# Reading a Minibinder Interface, One Mutation at a Time

The target is a relaxase/mobilization nuclease domain-containing protein from Enterobacteriaceae, and the binder is a small designed protein of 83 residues.

Target sequence: LPVMSESGRVWTGDEILEAKEHMIDRANDPQHVMNDKGKENKKITQNIVFSPPVSAKVKPEDLLESVRKTMQKKYPNHRFVLGYHCDKKEHPHVHVVFRIRDNDGKRADIREKDLREIRTGFCEELKLKGYD

Starting binder sequence: QEYDNYKVDAAAVFMLELQMLLASDNFGPNVKVTLTIKENKDGDKVASAKVVDLDDGDEEKFSMTMSDEGAEIAKKLFKKYLQ

Predicted complex (target, then binder):
């Protein structure tokens, strides 16, 4: 089963362990800090779902690329993976699993302002590909 | 239906998120992992995972909508690697 990374790399089902190592990579996490219980103390992933307007009929490859570019531009030092699903009402969704700690160990703080910027960037990427 | 570069499967992303959570430092070695698969009212499969640290009660959970085939794959992978 394929997943797509922030750089557009695709792992198939036999390669899922490589995708796991990409997302967990502690060698690029120099500010990893544990609390007194030996725990990181905070959420490590953020799940984000993108859905285009129903009438836009966005092709799967264009939807994935629009999401990837949006997230990459805002979070260029973060790792994430994308998964596509089209529900039985034919509404496509892209699920993003976003690593909260960037490659320097710094945590993202995703606020409502950031969510608005993400939505705006997503719409802009779709427009660049000819969608409304 | 064939998987190609443009049909990235939500089931794989779901299982990857579960594996990331289990590999994190947020959970010790004594954990309980539960997979639940339901149908929503539109007939789409919804997989839910719950991880509980049995030593301190910390828990995390998440869910993801997926295809019928994706849900079957998630169940098989869960039984193979997590039970």
């Amino acid at each position: 089963l394929p997943v797509m990374s922030e750089s557009g790399r695709v792992w198939t089902g036999d390669e899922i362990l490589e995708a796991k190592e990409h997302m967990i990579d502690r060698a690029n996490d120099p500010q990893h800090v544990m609390n007194d219980k030996g725990k990181e103390n905070k959420k490590i992933t953020q799940n984000i779902v993108f859905s285009p307007p129903v009438s836009a009929k966005v092709k799967p490859e264009d939807l994935l690329e629009s999401v990837r570019k949006t997230m990459q531009k805002k979070y260029p030092n973060h790792r994430f993976v994308l998964g596509y699903h089209c529900d039985k009402k034919e509404h496509p969704h892209v699920h993003v699993v976003f690593r909260i700690r960037d490659n320097d160990g710094k945590r993202a703080d995703i606020r409502e302002k950031d969510l608005r910027e993400i939505r705006t960037g997503f719409c802009e990427e779709l427009k660049l590909k000819g969608y409304d | 239906q064939e998987y190609d570069n443009y049909k990235v499967d939500a089931a794989a992303v779901f299982m990857l998120e579960l594996q990331m959570l289990l590999a994190s430092d947020n959970f010790g070695p004594n954990v309980k992992v539960t997979l639940t698969i339901k149908e929503n009212k539109d007939g789409d499969k919804v997989a839910s995972a719950k991880v509980v640290d049995l030593d301190d009660g910390d828990e995390e959970k998440f869910s993801m909508t997926m295809s019928d085939e994706g849900a079957e794959i998630a169940k098989k992978l869960f039984k193979k690697y997590l039970q």

The structures here are models, and whether each mutation helps or hurts binding is a computer prediction that no experiment has confirmed.

The site has two characters. One part is largely nonpolar: target residues V3, L64, V81, L82 and V97, with L1 and P2 at the edge. Helix 1 of the binder lies here, with V8, V13, L16 and M20 making contact. The other part is rich in positive charge, including target residues R26, K39 and K88. Binder acids D25, D42, D53, D56, D58 and D68 form salt bridges there. Each step below changes the best design so far and is compared with it.

## Step 1: N26Y

The mutation N26Y, in the loop after helix 1, has a roughly neutral predicted effect, so the best design so far stays as it is. In the starting design, N26 hydrogen-bonds through its own backbone to target K39, and through its side chain to the backbone of target N41 and K42. Y26 gives up these bonds and instead rests against N41, K42 and K43. The new aromatic contacts may roughly offset the lost polar ones.

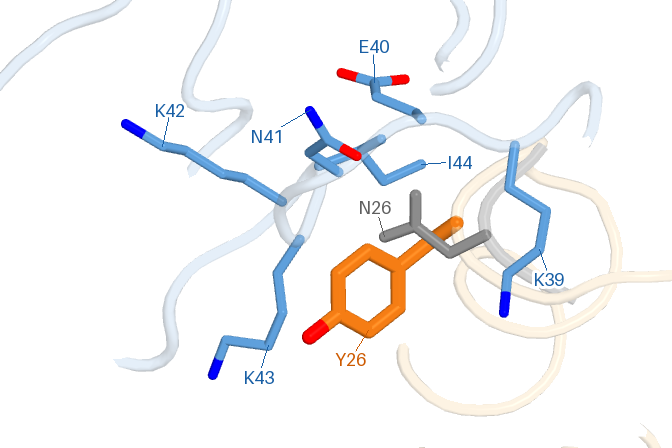
Close-up of N26Y, with the old side chain in gray, the new one in orange and target residues including K39, N41 and K42 in blue. Dashes in these pictures mark polar contacts in a single prediction; the text counts only contacts that most of the models share.

## Step 2: L16P and D25I

L16P, in helix 1, and D25I, in the loop after it, together underperform in silico by a wide margin, and neither is kept. L16 sits against target A19, K20 and V81. D25 forms a salt bridge with target R26 and a hydrogen bond to H32, although it also lies near the like-charged E40. The variant has no reliable modelled position, so its new contacts are unknown. Proline fits poorly inside a helix and isoleucine cannot form a salt bridge; either could contribute, and the pair cannot be separated.

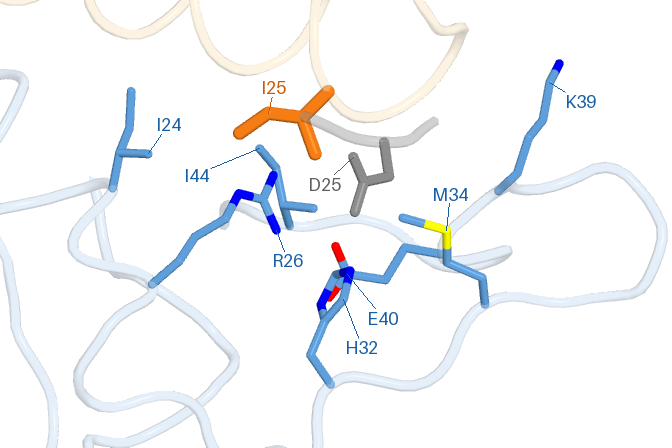
Close-up of D25I, laid onto the earlier design's pose, near target residues R26, H32, M34 and E40.

## Step 3: A12E and S24D

A12E, in helix 1, and S24D, in the following loop, have a negative predicted effect as a pair, and the best design so far is unchanged. A12 touches target L1, and S24 touches target I44. Both mutations replace a small, uncharged side chain with an acid beside a nonpolar target residue, a plausible reason for the loss. The model does not place the variant dependably, so this rests on the old contacts alone.

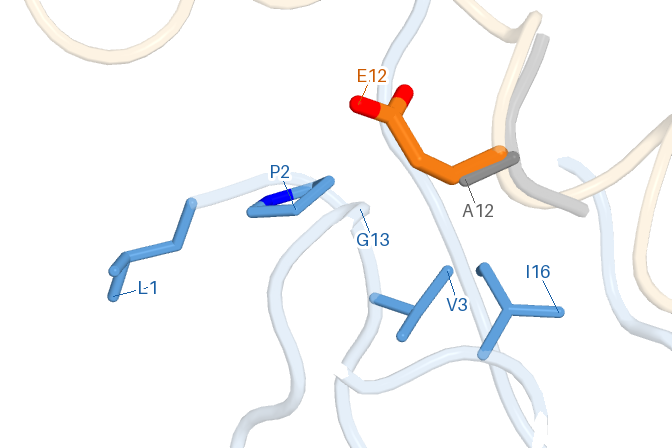
Close-up of A12E near target residues L1, P2 and V3.

## Step 4: M20L

M20L, in helix 1, performs about as well in silico as the best design so far, which is retained. M20 packs against target M23, I24 and T45. L20 keeps all of these and adds I44. Elsewhere, binder E17 loses its hydrogen bond to target T45, and binder D25 loses its salt bridge with R26. Leucine is also nonpolar and similar in size, which probably explains why so little changes overall.

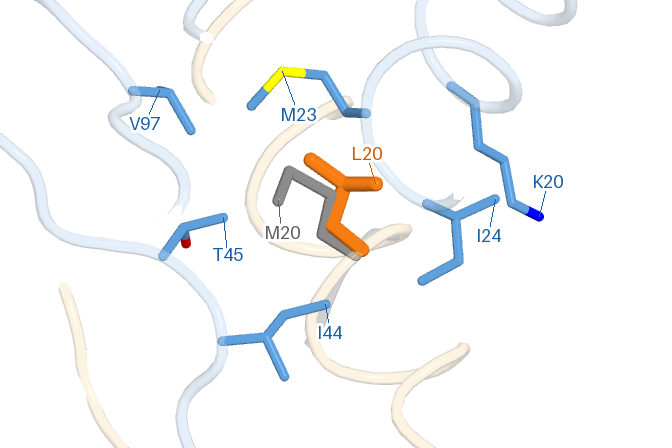
Close-up of M20L near target residues M23, I24, I44 and T45.

## Step 5: E17F and D44Q

With E17F in helix 1 and D44Q in strand 2, the binder falls far behind the best design so far in silico, and both mutations are dropped. E17 hydrogen-bonds to target T45 and N47 and packs on V97. D44 lies against target D87 and K88, and its side chain hydrogen-bonds to the backbone of K88. Phenylalanine cannot replace the hydrogen bonds of E17, which may be part of the problem. With no trusted pose and two changes at once, the share of each stays open.

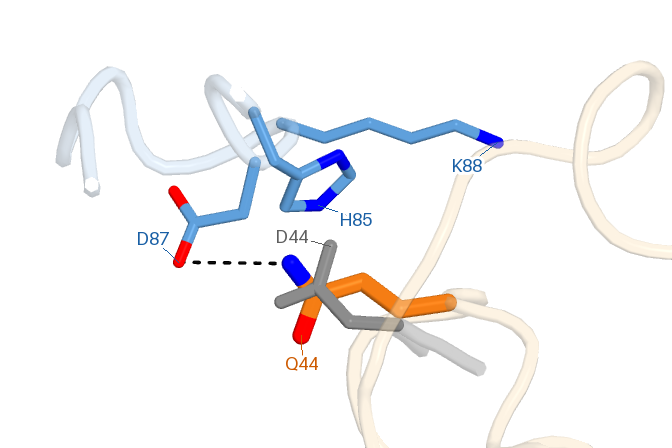
Close-up of D44Q near target residues H85, D87 and K88.

## Step 6: D44W

D44W, tested alone, underperforms in silico, so D44 remains. This strand 2 residue has mixed surroundings on the target: K88 offers an opposite charge and a backbone hydrogen bond, while D87 brings a like charge close. Tryptophan removes the repulsion but also the negative charge beside K88, and it is far bulkier. That trade may be unfavorable, though the variant's own contacts cannot be read with confidence.

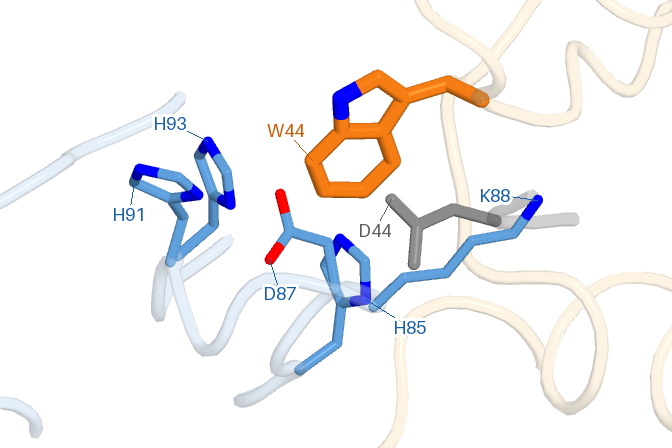
Close-up of D44W near target residues H85, D87 and K88.

## Step 7: D9S

D9S, near the start of helix 1, strongly outperforms the best design so far in silico and replaces it. D9 packs on target L1 and shares a backbone-to-backbone hydrogen bond with P2. The side chain of S9 instead hydrogen-bonds to the backbone of target P2 and Y84, and the residue packs on P2, G83 and Y84. Binder Y6 also gains contact with P60, L64 and Y84, while V8 loses V3, L64 and G83. A small, uncharged polar side chain appears to suit this spot better than an acid.

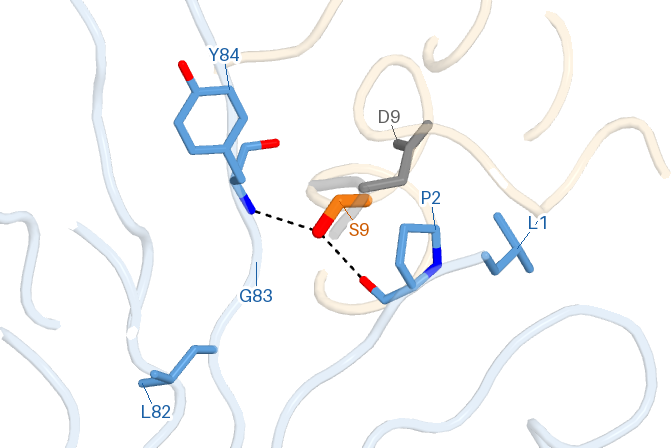
Close-up of D9S near target residues L1, P2, G83 and Y84.

## Step 8: S9D and A23L

S9D, which restores the original residue, is paired with A23L farther along helix 1; the predicted effect is strongly negative, and S9 and A23 stay. D9 touches target L1 but lacks the side-chain hydrogen bonds S9 makes to the backbone of P2 and Y84. L23 still packs on target I24, but the backbone hydrogen bond from position 23 to R26 is gone. The whole pose shifts, and Y6 loses L64 and Y84. Losing the S9 bonds is a likely factor, but A23L may contribute too.

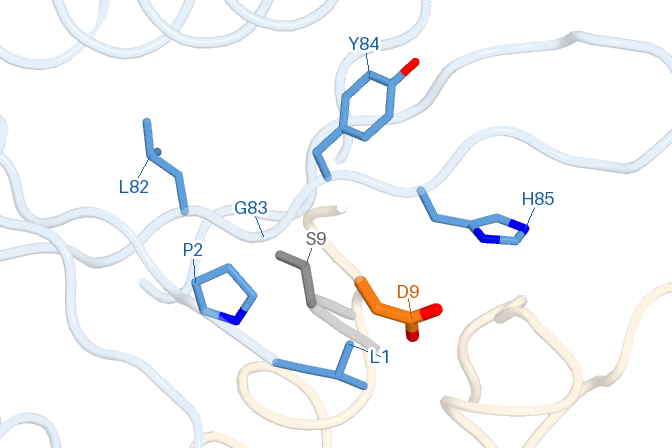
Close-up of S9D near target residues L1, P2, G83 and Y84.

## Step 9: K61Y and M66Y

K61Y and M66Y, both in strand 3, leave the binder far worse in silico than the best design so far, which carries on unchanged. Before the mutations, K61 has no lasting contact with the target, and M66 only grazes H85. Little at the interface is therefore there to lose, and the variant has no dependable pose. The contacts do not explain this result.

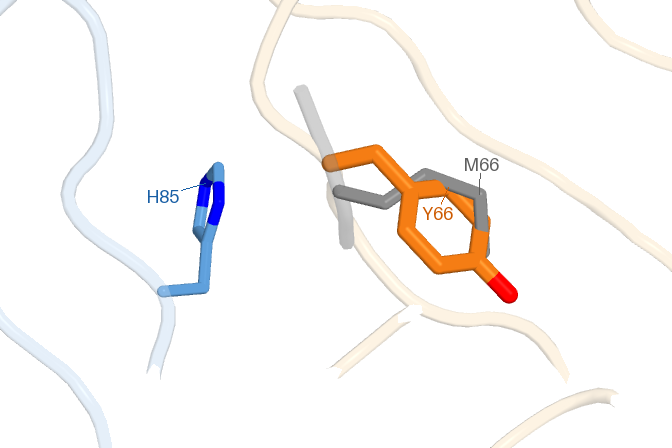
Close-up of M66Y near target residue H85.

## Step 10: E17L

E17L, in helix 1, has a negative predicted effect and is not adopted. E17 hydrogen-bonds to target T45 and N47 while packing on T45 and V97. L17 keeps the packing but has no polar group in its side chain to make those bonds, which is the likeliest reason for the decline. Binder N26 also loses its backbone hydrogen bond to target K39, despite a few new contacts elsewhere.

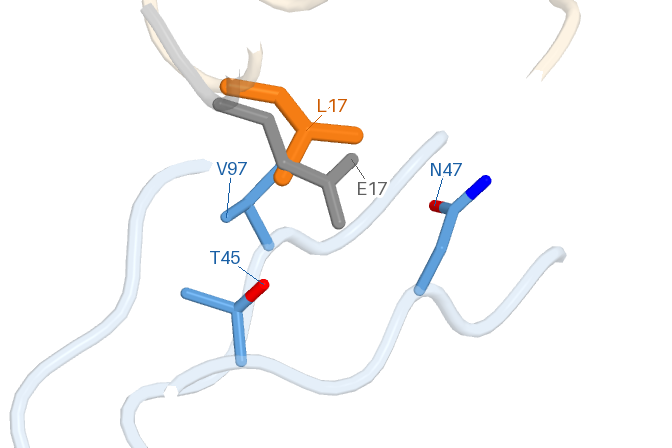
Close-up of E17L near target residues T45, N47 and V97.

## Step 11: M20I and E60Y

Changing M20 to isoleucine in helix 1 and E60 to tyrosine in strand 3 makes no clear difference in silico, so the best design so far keeps M20 and E60. I20 still packs on target M23 and I24, exchanging T45 for I44. Y60 packs on target K42, where E60 had only slight contact with K43. Binder D56 and D58 gain salt bridges with K42, but D25 loses its own with R26. These gains and losses may roughly cancel.

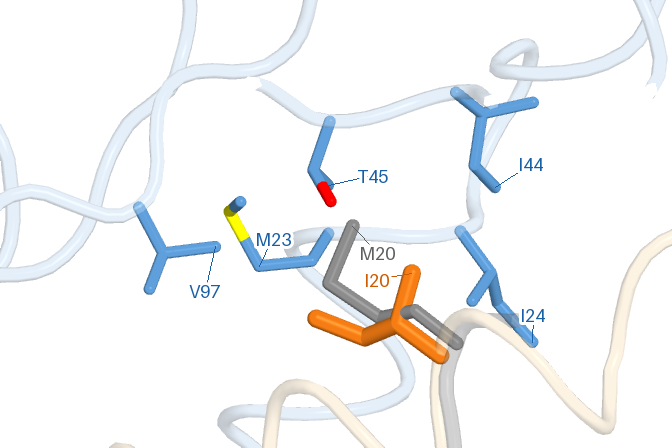
Close-up of M20I near target residues M23, I24, I44 and T45.

## Step 12: M64L

M64L, in strand 3, underperforms in silico, and M64 stays. Both side chains pack on target H95, so the local contact does not account for the drop. The visible losses lie elsewhere: S9 no longer packs on target P2 or hydrogen-bonds to the backbone of Y84, and A10 loses its backbone-to-backbone bond with Y84. How a change at position 64 would lead to these losses is unclear.

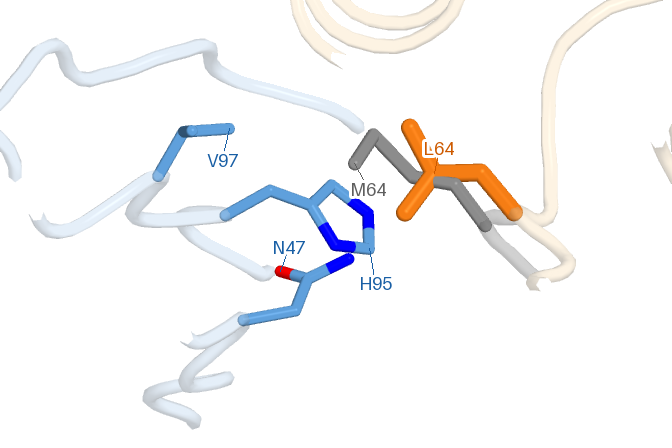
Close-up of M64L near target residues N47, H95 and V97.

## Step 13: E2Y and D4N

E2Y and D4N, both in the loop before helix 1, outperform the best design so far in silico, and both are carried forward. Neither original residue has a steady contact with the target. Y2 now packs on target V10, while N4 still touches nothing consistently. The aromatic ring's new nonpolar contact may help, but D4N was not tested separately, so its share is unknown.

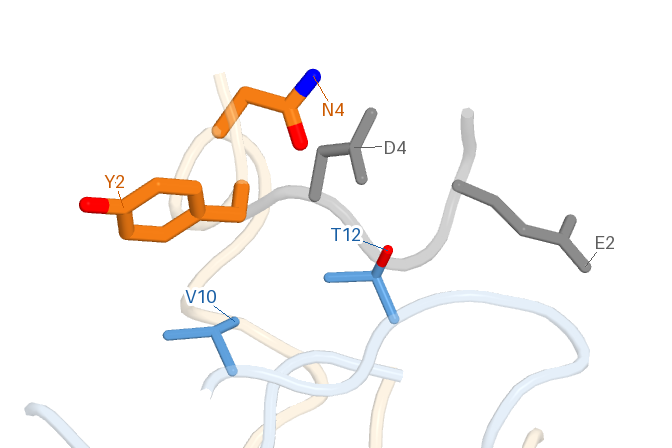
Close-up of E2Y and D4N, with the old binder laid onto the new pose, near target residues V10 and T12.

## Step 14: E17D and A23G

E17D and A23G, both in helix 1, have a negative predicted effect together, and neither is retained. D17 keeps a hydrogen bond to target T45 and contact with V97, and gains a salt bridge with K43, but loses the bond to N47. G23 no longer has a steady contact with target I24. Aspartate's shorter side chain and glycine's missing one may both matter; this test cannot divide the blame.

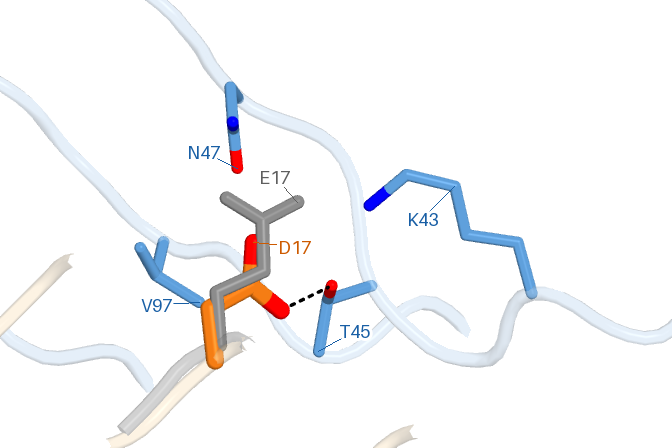
Close-up of E17D near target residues K43, T45, N47 and V97.

## Step 15: L16Q and D25E

L16Q in helix 1, combined with D25E in the next loop, underperforms in silico by a large margin, and the best design so far stands. Q16 leaves target A19, K20 and V81, packing on L1 and hydrogen-bonding to the backbone of P2 and Y84. E25 loses the salt bridge with R26 and settles near K43 and T45. The binder adopts a different pose. Polar glutamine may suit the nonpolar surroundings of L16 poorly, but D25E could also be responsible.

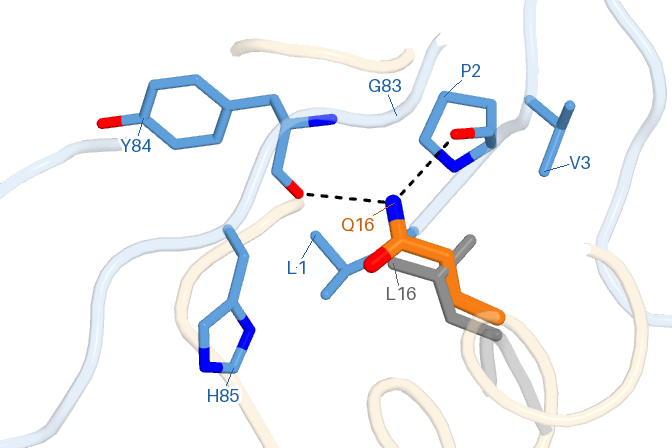
Close-up of L16Q, with the old binder laid onto the new pose, near target residues L1, P2, V3 and Y84.

## Step 16: N26Y

N26Y returns, now in a binder carrying D9S, E2Y and D4N, and this time the predicted effect is negative; N26 stays. Y26 packs on target E40, N41 and K42, but the backbone bond to K39 and the side-chain bonds to the backbone of N41 and K42 disappear. Those lost polar contacts may cost more in this improved design, where the same mutation is no longer neutral.

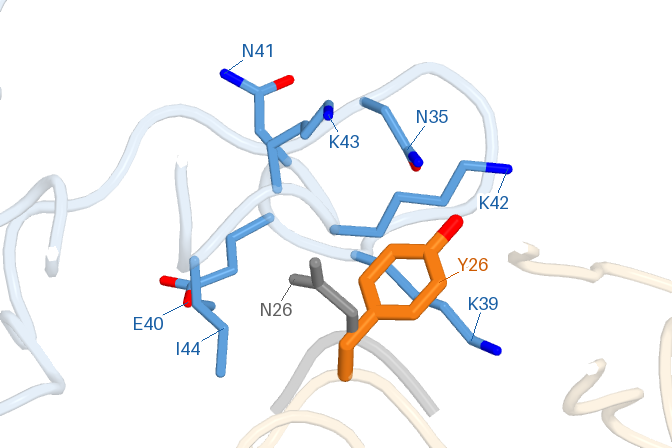
Close-up of N26Y near target residues K39, E40, N41 and K42.

## Step 17: V8G

V8G, in helix 1, outperforms the best design so far in silico and is carried forward. By this stage V8 only brushes target P2, and G8 touches L1 just as lightly, so little direct contact is at stake. Nearby, binder L16 gains target V3 and I16, and binder K80 forms a salt bridge with D14, while D42 loses K89. Removing the bulk of valine may let neighboring residues settle better. Glycine usually destabilizes helices, so this is not a general rule.

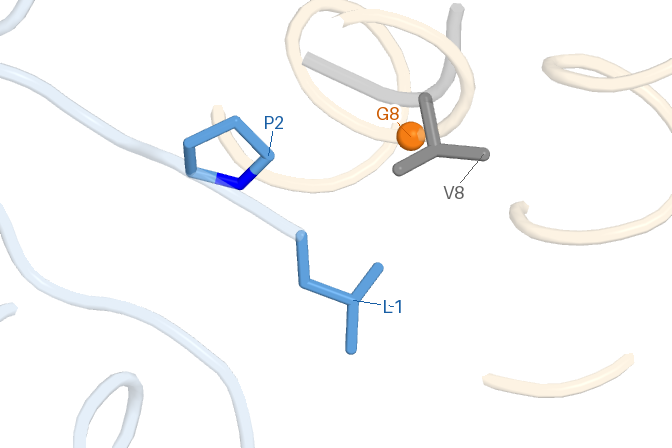
Close-up of V8G near target residues L1 and P2.

## The resulting design and what this target wants

The overall best design carries E2Y, D4N, V8G and D9S, and it outperforms the starting design by a large margin in silico.

Final binder sequence: QYYNNYKGSAAAVFMLELQMLLASDNFGPNVKVTLTIKENKDGDKVASAKVVDLDDGDEEKFSMTMSDEGAEIAKKLFKKYLQ

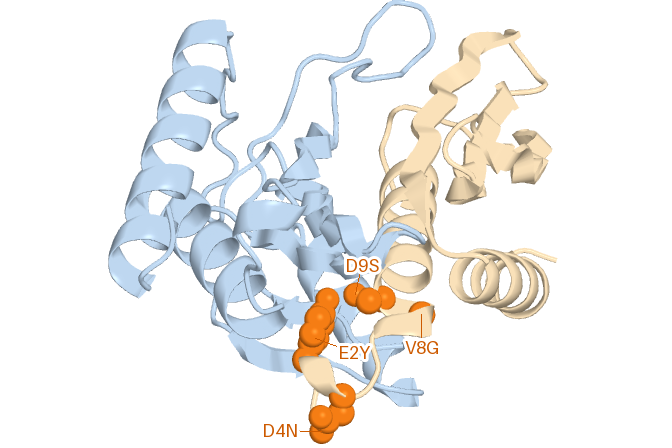
The whole final complex, with the target in pale blue, the binder in pale orange and the side chains that differ from the start as orange spheres.

For the nonpolar part of the target, the predictions favor nonpolar side chains along helix 1. V13 and L16 cover target V3 and V81, and proline or glutamine at position 16 appears only in poor combinations, each with a change at D25. Position 20 is more forgiving: methionine, leucine and isoleucine perform similarly, though isoleucine was tested alongside E60Y.

Within that helix, some places call for polarity. Serine at position 9 is favored for its side-chain bonds to the backbone of target P2 and Y84. Glutamate at position 17 is best kept: leucine alone is worse, and phenylalanine and aspartate do poorly in combinations. At the helix's entrance, Y2 reaches target P2, V3, M4, V10 and L64 in the final model, although its benefit is not separated from that of D4N.

Facing target R26, K37, K39 and K88, the predictions favor acids such as D25, D53, D56, D58 and D68. D44 is also better kept than changed to tryptophan, despite its closeness to target D87. N26 is the safer choice beside K39, N41 and K42, since tyrosine is neutral in one background and worse in another.

The predictions advise against losing side-chain hydrogen bonds for bulk, placing acids beside target L1 or I44, and assuming that residues with little contact can be changed freely. V8G is favorable, but K61Y with M66Y is strongly unfavorable, and M64L is worse even though its contact with target H95 survives.